User: The target is a polyketide cyclase from Cellulomonas, possibly just one domain of it: MGRVTSIPIDAVVRSFPVDAATAWELVADLRNHERWIPLTRVSLDGPARVGARVTAVSGPFARRGFPGLADVMTIDRYDPPAGAEPGVATFTKTGHVLKGHASIVVVAAGPSSSRVFWSEDVYLAGPLPRRLTGALVSPFLGAMVRYALMRARQDARATDRLRNR

The starting design is a nanobody of 117 residues: QVQLQESGGGLVQPGGSLRLSCAASGSIFDFFITGWYRQAPGKQRELVAAIYGSSTEFYADSVKGRFTISRDNAKNTVYLQMNSLKPEDTAVYYCTALLREDLRAYWGQGTQVTVSS

How does it sit on the target?

Expert: The prediction cannot place it with confidence, so none of its contacts can be trusted. All structures and binding effects here are computed, not measured. Each candidate is compared with the reference, meaning the best design so far. Numbering runs sequentially along each chain and follows no antibody scheme.

User: What happens if the binder's Tyr52, in CDR2, goes to Trp?

Expert: Tyr52 has no known partner in the starting design. The replacement is predicted to impair binding. Trp offers a larger aromatic face, but the nanobody's position remains uncertain, so no contact explains the loss.

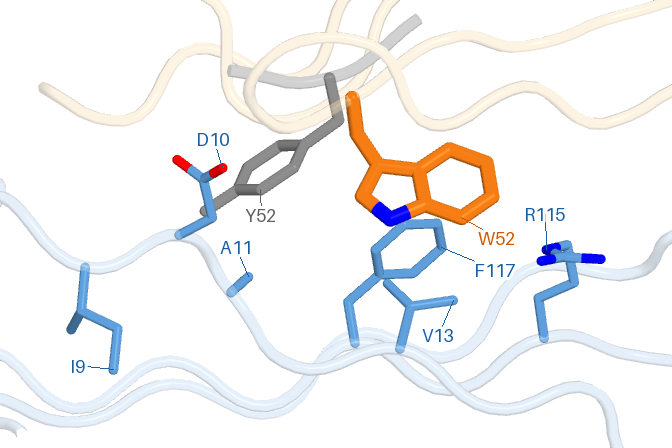
Tyr52 to Trp, with the old side chain gray, the new one orange and target residues, including Ala11, Val13 and Phe117, blue. These views use one predicted model apiece and draw its polar contacts as dashes; only those that persist from model to model count as bonds in the text.

User: What about Phe32 to Leu, in CDR1?

Expert: Phe32 likewise has no dependable contacts. This candidate is expected to be a weaker binder. Leu keeps the position hydrophobic while giving up the ring, and the placement stays unresolved.

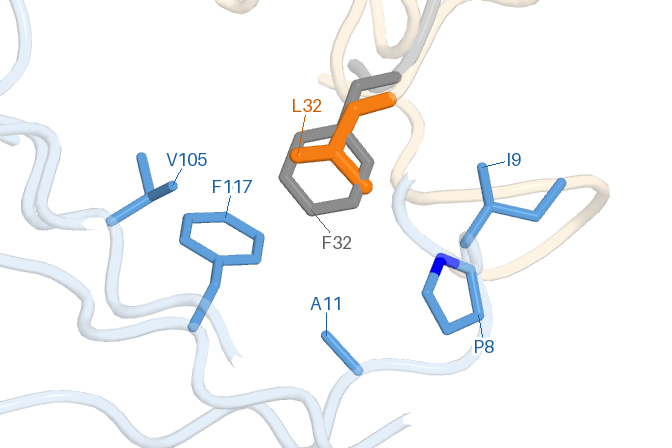
Phe32 to Leu, shown with the target's Ile9, Ala11 and Phe117.

User: And Phe58 to Ile, in CDR2?

Expert: What Phe58 touches is unknown at this stage. The candidate is inferior by the score. Exchanging a flat ring for a branched aliphatic side chain produces no reliable pose, leaving the cause open.

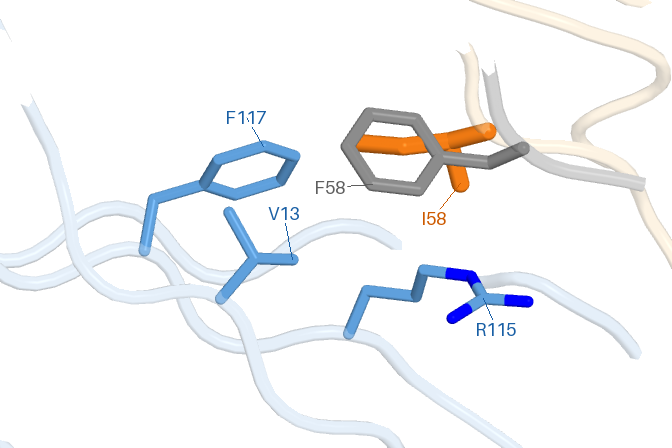
Phe58 to Ile, shown with the target's Val13, Arg115 and Phe117.

User: In CDR3, how does Leu98 to Thr fare?

Expert: Leu98 has no established partner, and with Thr there the modelled interface deteriorates. Thr is smaller and more polar, but the pose is too uncertain to show which property matters.

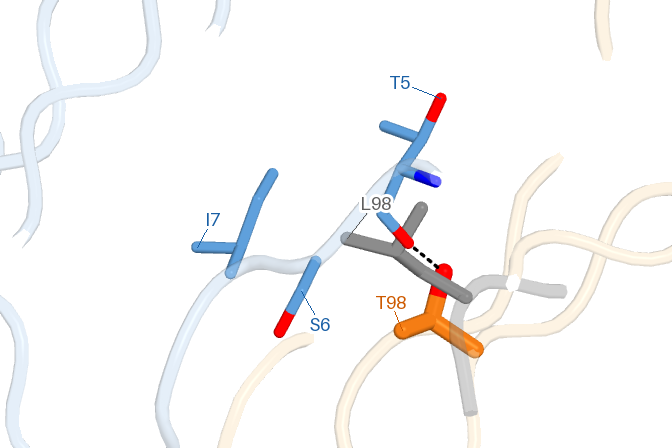
Leu98 to Thr, with the old binder overlaid on the new pose and the target's Thr5, Ser6 and Ile7 drawn.

User: Suppose Tyr52 goes to Phe.

Expert: That removes only the hydroxyl from a residue whose contacts are undefined. It is predicted to impair binding. The hydroxyl may contribute something, though no trustworthy pose emerges to show what.

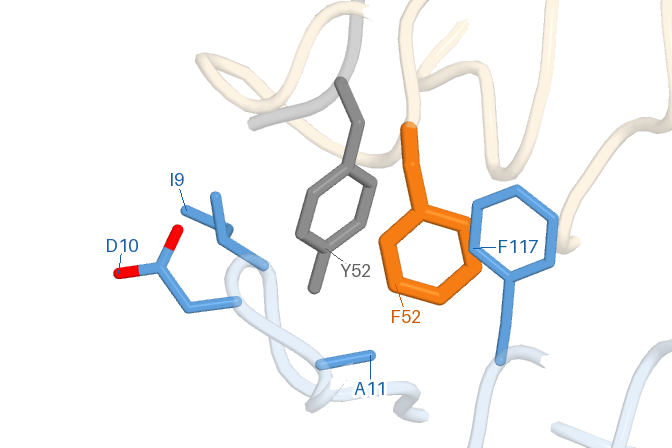
Tyr52 to Phe, shown with the target's Ile9, Asp10, Ala11 and Phe117.

User: What does Leu98 to Trp do?

Expert: It puts a bulky ring system where Leu has no clear contact. The result is expected to be a weaker binder, again without a settled position. Neither shrinking nor enlarging this side chain has helped so far.

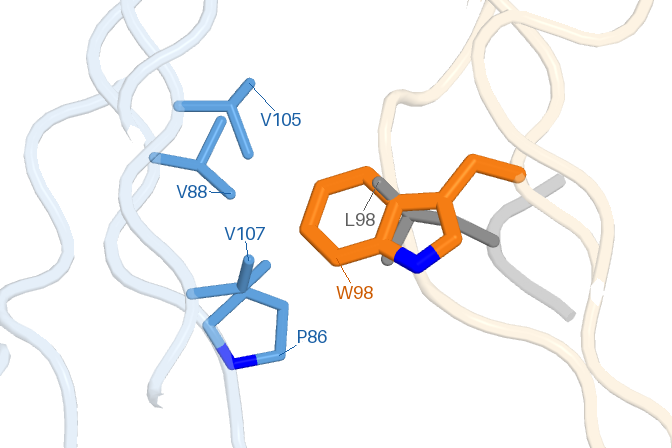
Leu98 to Trp, shown with the target's Pro86, Val88, Val105 and Val107.

User: How about Tyr52 to Met?

Expert: The ring, with no identified partner, gives way to a flexible hydrophobic chain. The modelled interface deteriorates. Met can adapt to many surfaces, yet no convincing fit appears here.

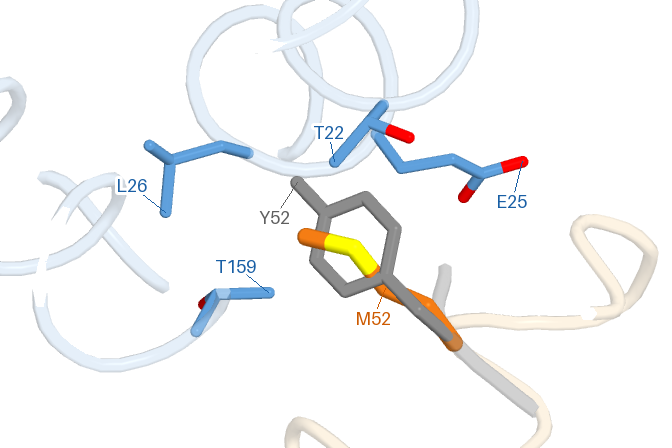
Tyr52 to Met, with the old binder overlaid on the new pose and the target's Thr22, Glu25 and Leu26 drawn.

User: And Tyr52 to Lys?

Expert: This brings a positive charge to the same unplaced position. The candidate is inferior by the score. Its pose is also unreliable, so the loss cannot be traced to any particular target charge.

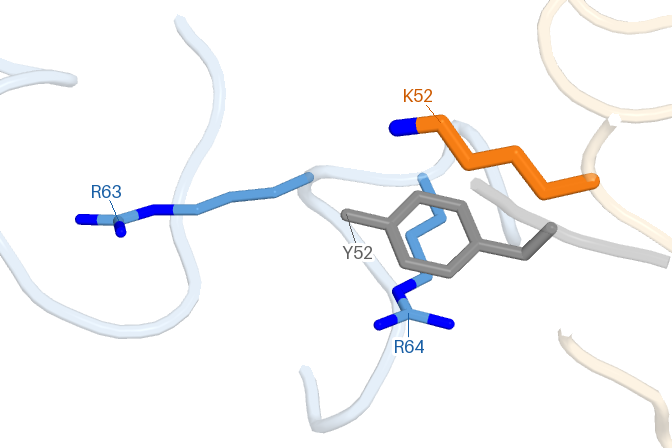
Tyr52 to Lys, with the old binder overlaid on the new pose and the target's Arg63 and Arg64 drawn.

User: What comes of Leu98 to Asp?

Expert: A hydrophobic residue with unknown contacts becomes a short acidic one. That is predicted to impair binding. Burying a carboxylate is generally costly, but with the nanobody still unplaced, that explanation is only a guess.

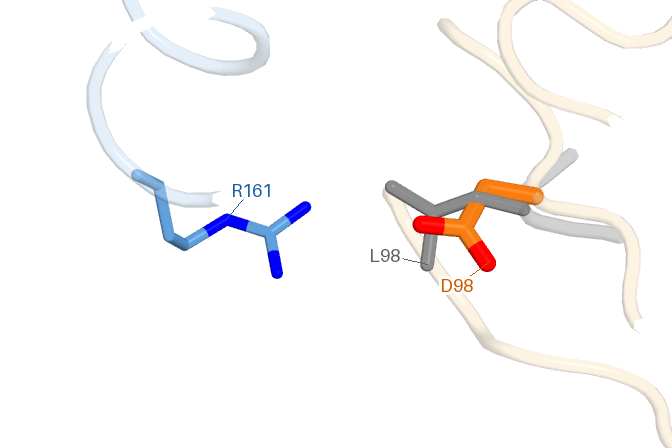
Leu98 to Asp, with the old binder overlaid on the new pose and the target's Arg161 drawn.

User: How does Tyr52 to Leu compare?

Expert: Tyr52 still has no assigned contact, and the Leu version is expected to be a weaker binder. No definite pose forms. Tyr outperforms aromatic, aliphatic and charged substitutes, for reasons these structures cannot reveal.

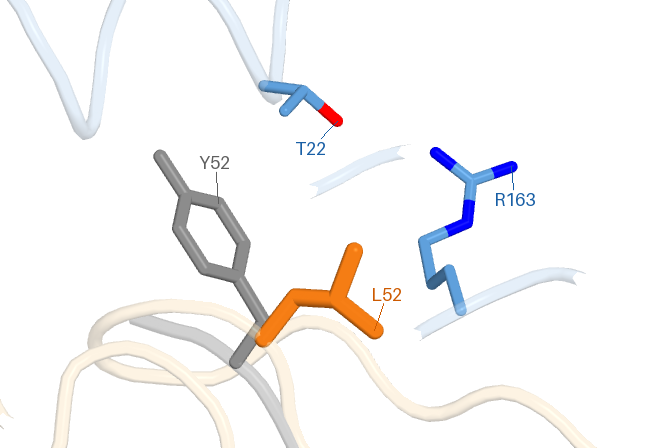
Tyr52 to Leu, with the old binder overlaid on the new pose and the target's Thr22 and Arg163 drawn.

User: What if Phe58 goes to Tyr?

Expert: This adds a hydroxyl to a ring with no known partner. The modelled interface deteriorates, and the placement remains doubtful, offering no structural reason. The starting design is still the reference.

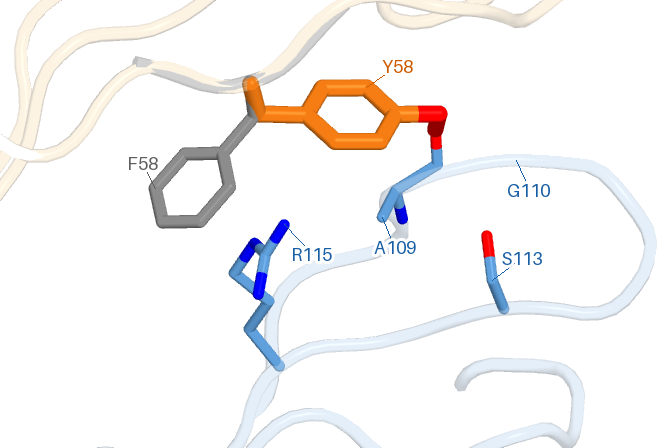
Phe58 to Tyr, with the old binder overlaid on the new pose and the target's Ala109, Gly110 and Arg115 drawn.

User: What about Ala105 to Leu, in CDR3?

Expert: The binder's Ala105 has no dependable contact either. This replacement is predicted to improve binding greatly. The nanobody now takes a confident position, with Leu105 resting against Pro86 in a target loop. A proline ring offers a nonpolar surface, and Leu probably reaches it where the methyl group of Ala falls short. This candidate becomes the reference.

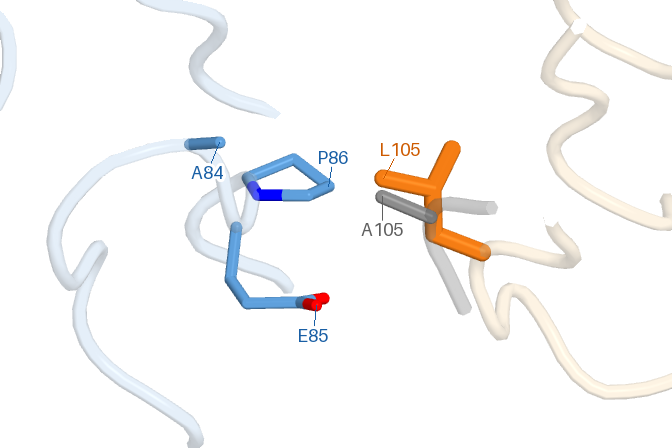
Ala105 to Leu, shown with the target's Ala84, Glu85 and Pro86.

User: With Leu105 in place, what does Thr56 to Ile do?

Expert: Thr56, in CDR2, makes no consistent contact with the target. The candidate is far inferior by the score, and the pose becomes uncertain again. No direct contact of Thr56 accounts for this. Its small polar side chain may support the loop's shape or suit an exposed position. The reference keeps Thr.

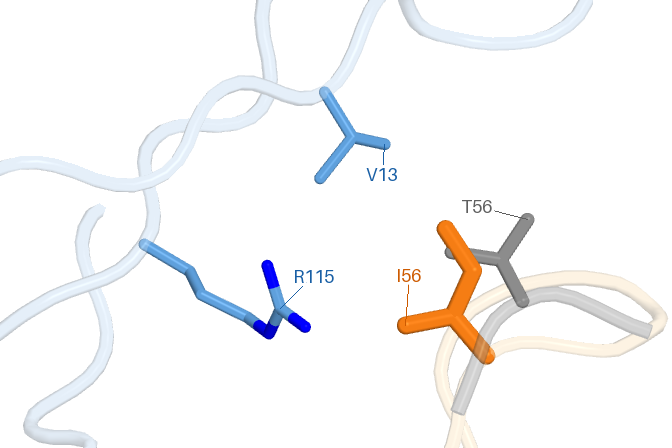
Thr56 to Ile, shown with the target's Val13 and Arg115.

User: And Phe58 to Asp?

Expert: In the reference, Phe58 lies against the target's Arg115 and Phe117, both on a strand. With Asp, the modelled interface improves by a wide margin.

Asp58 forms a salt bridge with Arg115, and the pose shifts. In the binder's framework, Tyr37 gains a hydrogen bond to the backbone of target Ala108, and Leu47 makes a backbone-to-backbone hydrogen bond with target Ala109. In exchange, the binder's Phe32 leaves target Val105, Tyr37 leaves target Ala84, and the backbone of the binder's Leu103 loses its hydrogen bond to target Arg77.

Charge pairing and the new bonds along the target strand probably outweigh those losses. Ile and Tyr offer no such charge, although they were tested without Leu105, so the comparison is imperfect. The reference now carries Asp58 and Leu105.

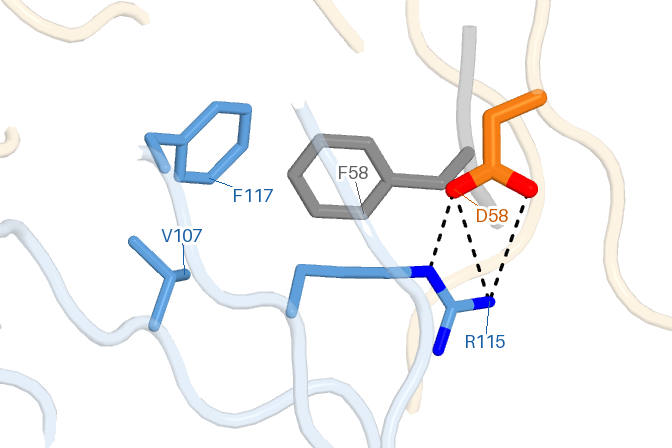
Phe58 to Asp, shown with the target's Val107, Arg115 and Phe117.

User: How does Tyr52 to Trp fare on this reference?

Expert: Here Tyr52 sits against the target's Val13 and Phe117. The candidate is expected to be a much weaker binder. Trp keeps Phe117 but trades Val13 for Ala11, while the binder's Phe32 loses its own contact with Ala11. The larger ring may crowd its neighbour. Since smaller substitutes also fared worse on the starting design, the position seems to prefer the particular shape and polarity of Tyr, which stays.

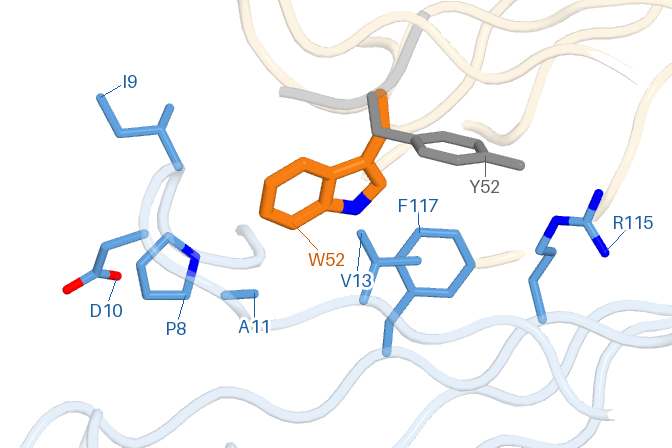
Tyr52 to Trp, shown with the target's Ala11, Val13, Arg115 and Phe117.

User: What about Leu98 to Phe?

Expert: Leu98 only grazes the target's Ile7, Pro86, Val105 and Val107. The replacement is predicted to impair binding severely.

Phe98 does press against target Pro86, Val88 and Val105. Elsewhere, the binder's Tyr37 regains Ala84, its Leu103 regains the bond to Arg77, and its Tyr52 moves from Val13 to Arg115. However, the framework hydrogen bonds to target Ala108 and Ala109 disappear. The ring probably fills the hydrophobic patch at the cost of nudging the nanobody off that strand. With Thr, Trp and Asp also unfavorable earlier, a medium-sized nonpolar residue looks the best fit, and Leu98 remains.

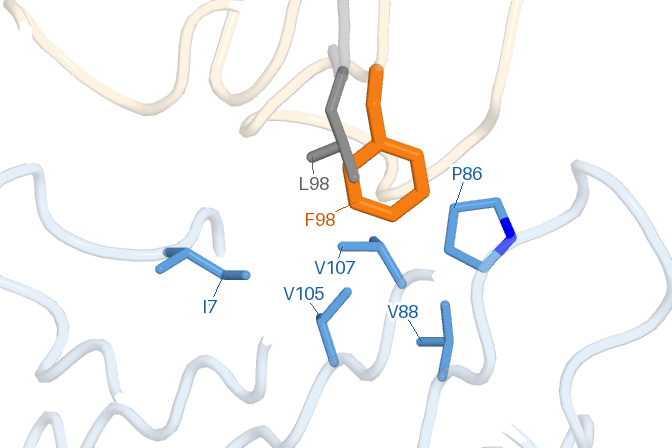
Leu98 to Phe, shown with the target's Ile7, Pro86, Val88, Val105 and Val107.

User: And Phe32 to Leu on the same reference?

Expert: Phe32 nestles among the target's Ile7, Ile9, Ala11 and Phe117. With Leu, predicted binding is essentially unchanged. Leu32 keeps those partners apart from Ala11, and the binder's Phe29 and Arg100 pick up contacts with Ile9, which may compensate. The same replacement was unfavorable on the starting design, so this tolerance appears to depend on the rest of the binder. The reference retains Phe32.

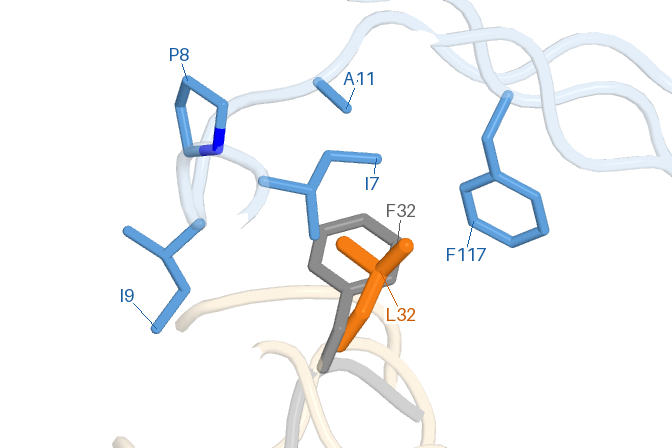
Phe32 to Leu, shown with the target's Ile7, Ile9, Ala11 and Phe117.

User: What happens with Thr56 to Asp?

Expert: Thr56 still has no lasting hold on the target. The candidate is inferior by the score.

Asp56 lies against target Arg115 and forms a salt bridge with it. The binder's Tyr37 picks up Ala84, its Tyr52 picks up Arg115 and its Asp58 picks up Ala109. Meanwhile Phe32 loses target Ala11, and the framework hydrogen bonds to Ala108 and Ala109 vanish. Another acid beside an arginine that Asp58 already engages may add little while disturbing the fit. As Ile is also unfavorable here, the position seems to suit a small, neutral, polar residue, and Thr is kept.

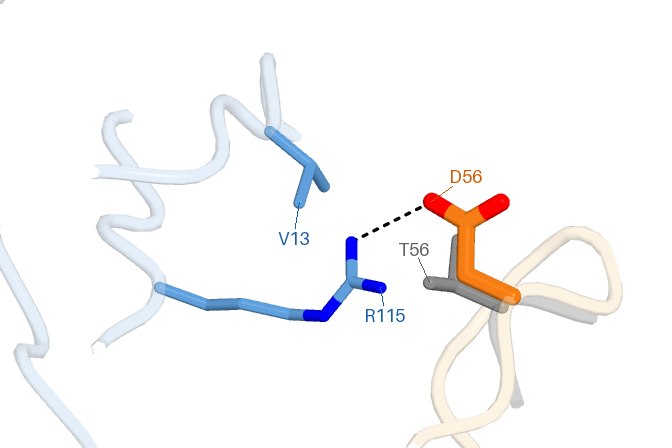
Thr56 to Asp, with the old binder overlaid on the new pose and the target's Val13 and Arg115 drawn.

User: Which design is best overall?

Expert: The one combining Ala105 to Leu with Phe58 to Asp. It is expected to be a much stronger binder than the starting design, and its interface is predicted with confidence.

Its sequence is: QVQLQESGGGLVQPGGSLRLSCAASGSIFDFFITGWYRQAPGKQRELVAAIYGSSTEDYADSVKGRFTISRDNAKNTVYLQMNSLKPEDTAVYYCTALLREDLRLYWGQGTQVTVSS

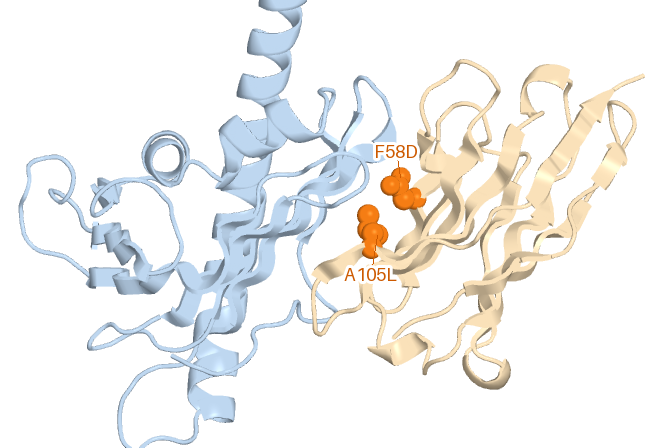
The whole final complex, with the target pale blue, the binder pale orange and the side chains that differ from the start as orange spheres.

User: So what does this target want from a binder?

Expert: The predictions favor broad hydrophobic coverage with well-placed polar anchors. The clearest gains come from a nonpolar side chain at binder position 105 long enough to reach target Pro86, and an acid at position 58 to pair with target Arg115.

Around target Phe117, they favor Tyr at binder position 52, which also covers Val13, and Phe at position 32, which covers Ile7, Ile9 and Ala11. Leu serves about equally at 32 once Asp58 and Leu105 are present.

Other contacts appear in the model but are untested by replacement. The binder's Ile33 meets Phe117, Arg100 and Leu103 meet Ile7, Leu103 also meets Val88, and the backbone of Asp102 bonds to Arg77. From the framework, Gln44 touches target Pro111 and Trp107 touches target Ala84.

The predictions also favor preserving the hydrogen bonds from the binder's Tyr37 and Leu47 to the backbone of target Ala108 and Ala109. They argue against replacing Tyr52, against bulkier or polar residues at position 98, and against Ile or Asp in place of Thr56. On this target, extra packing or another salt bridge can accompany weaker predicted binding when those framework bonds are lost.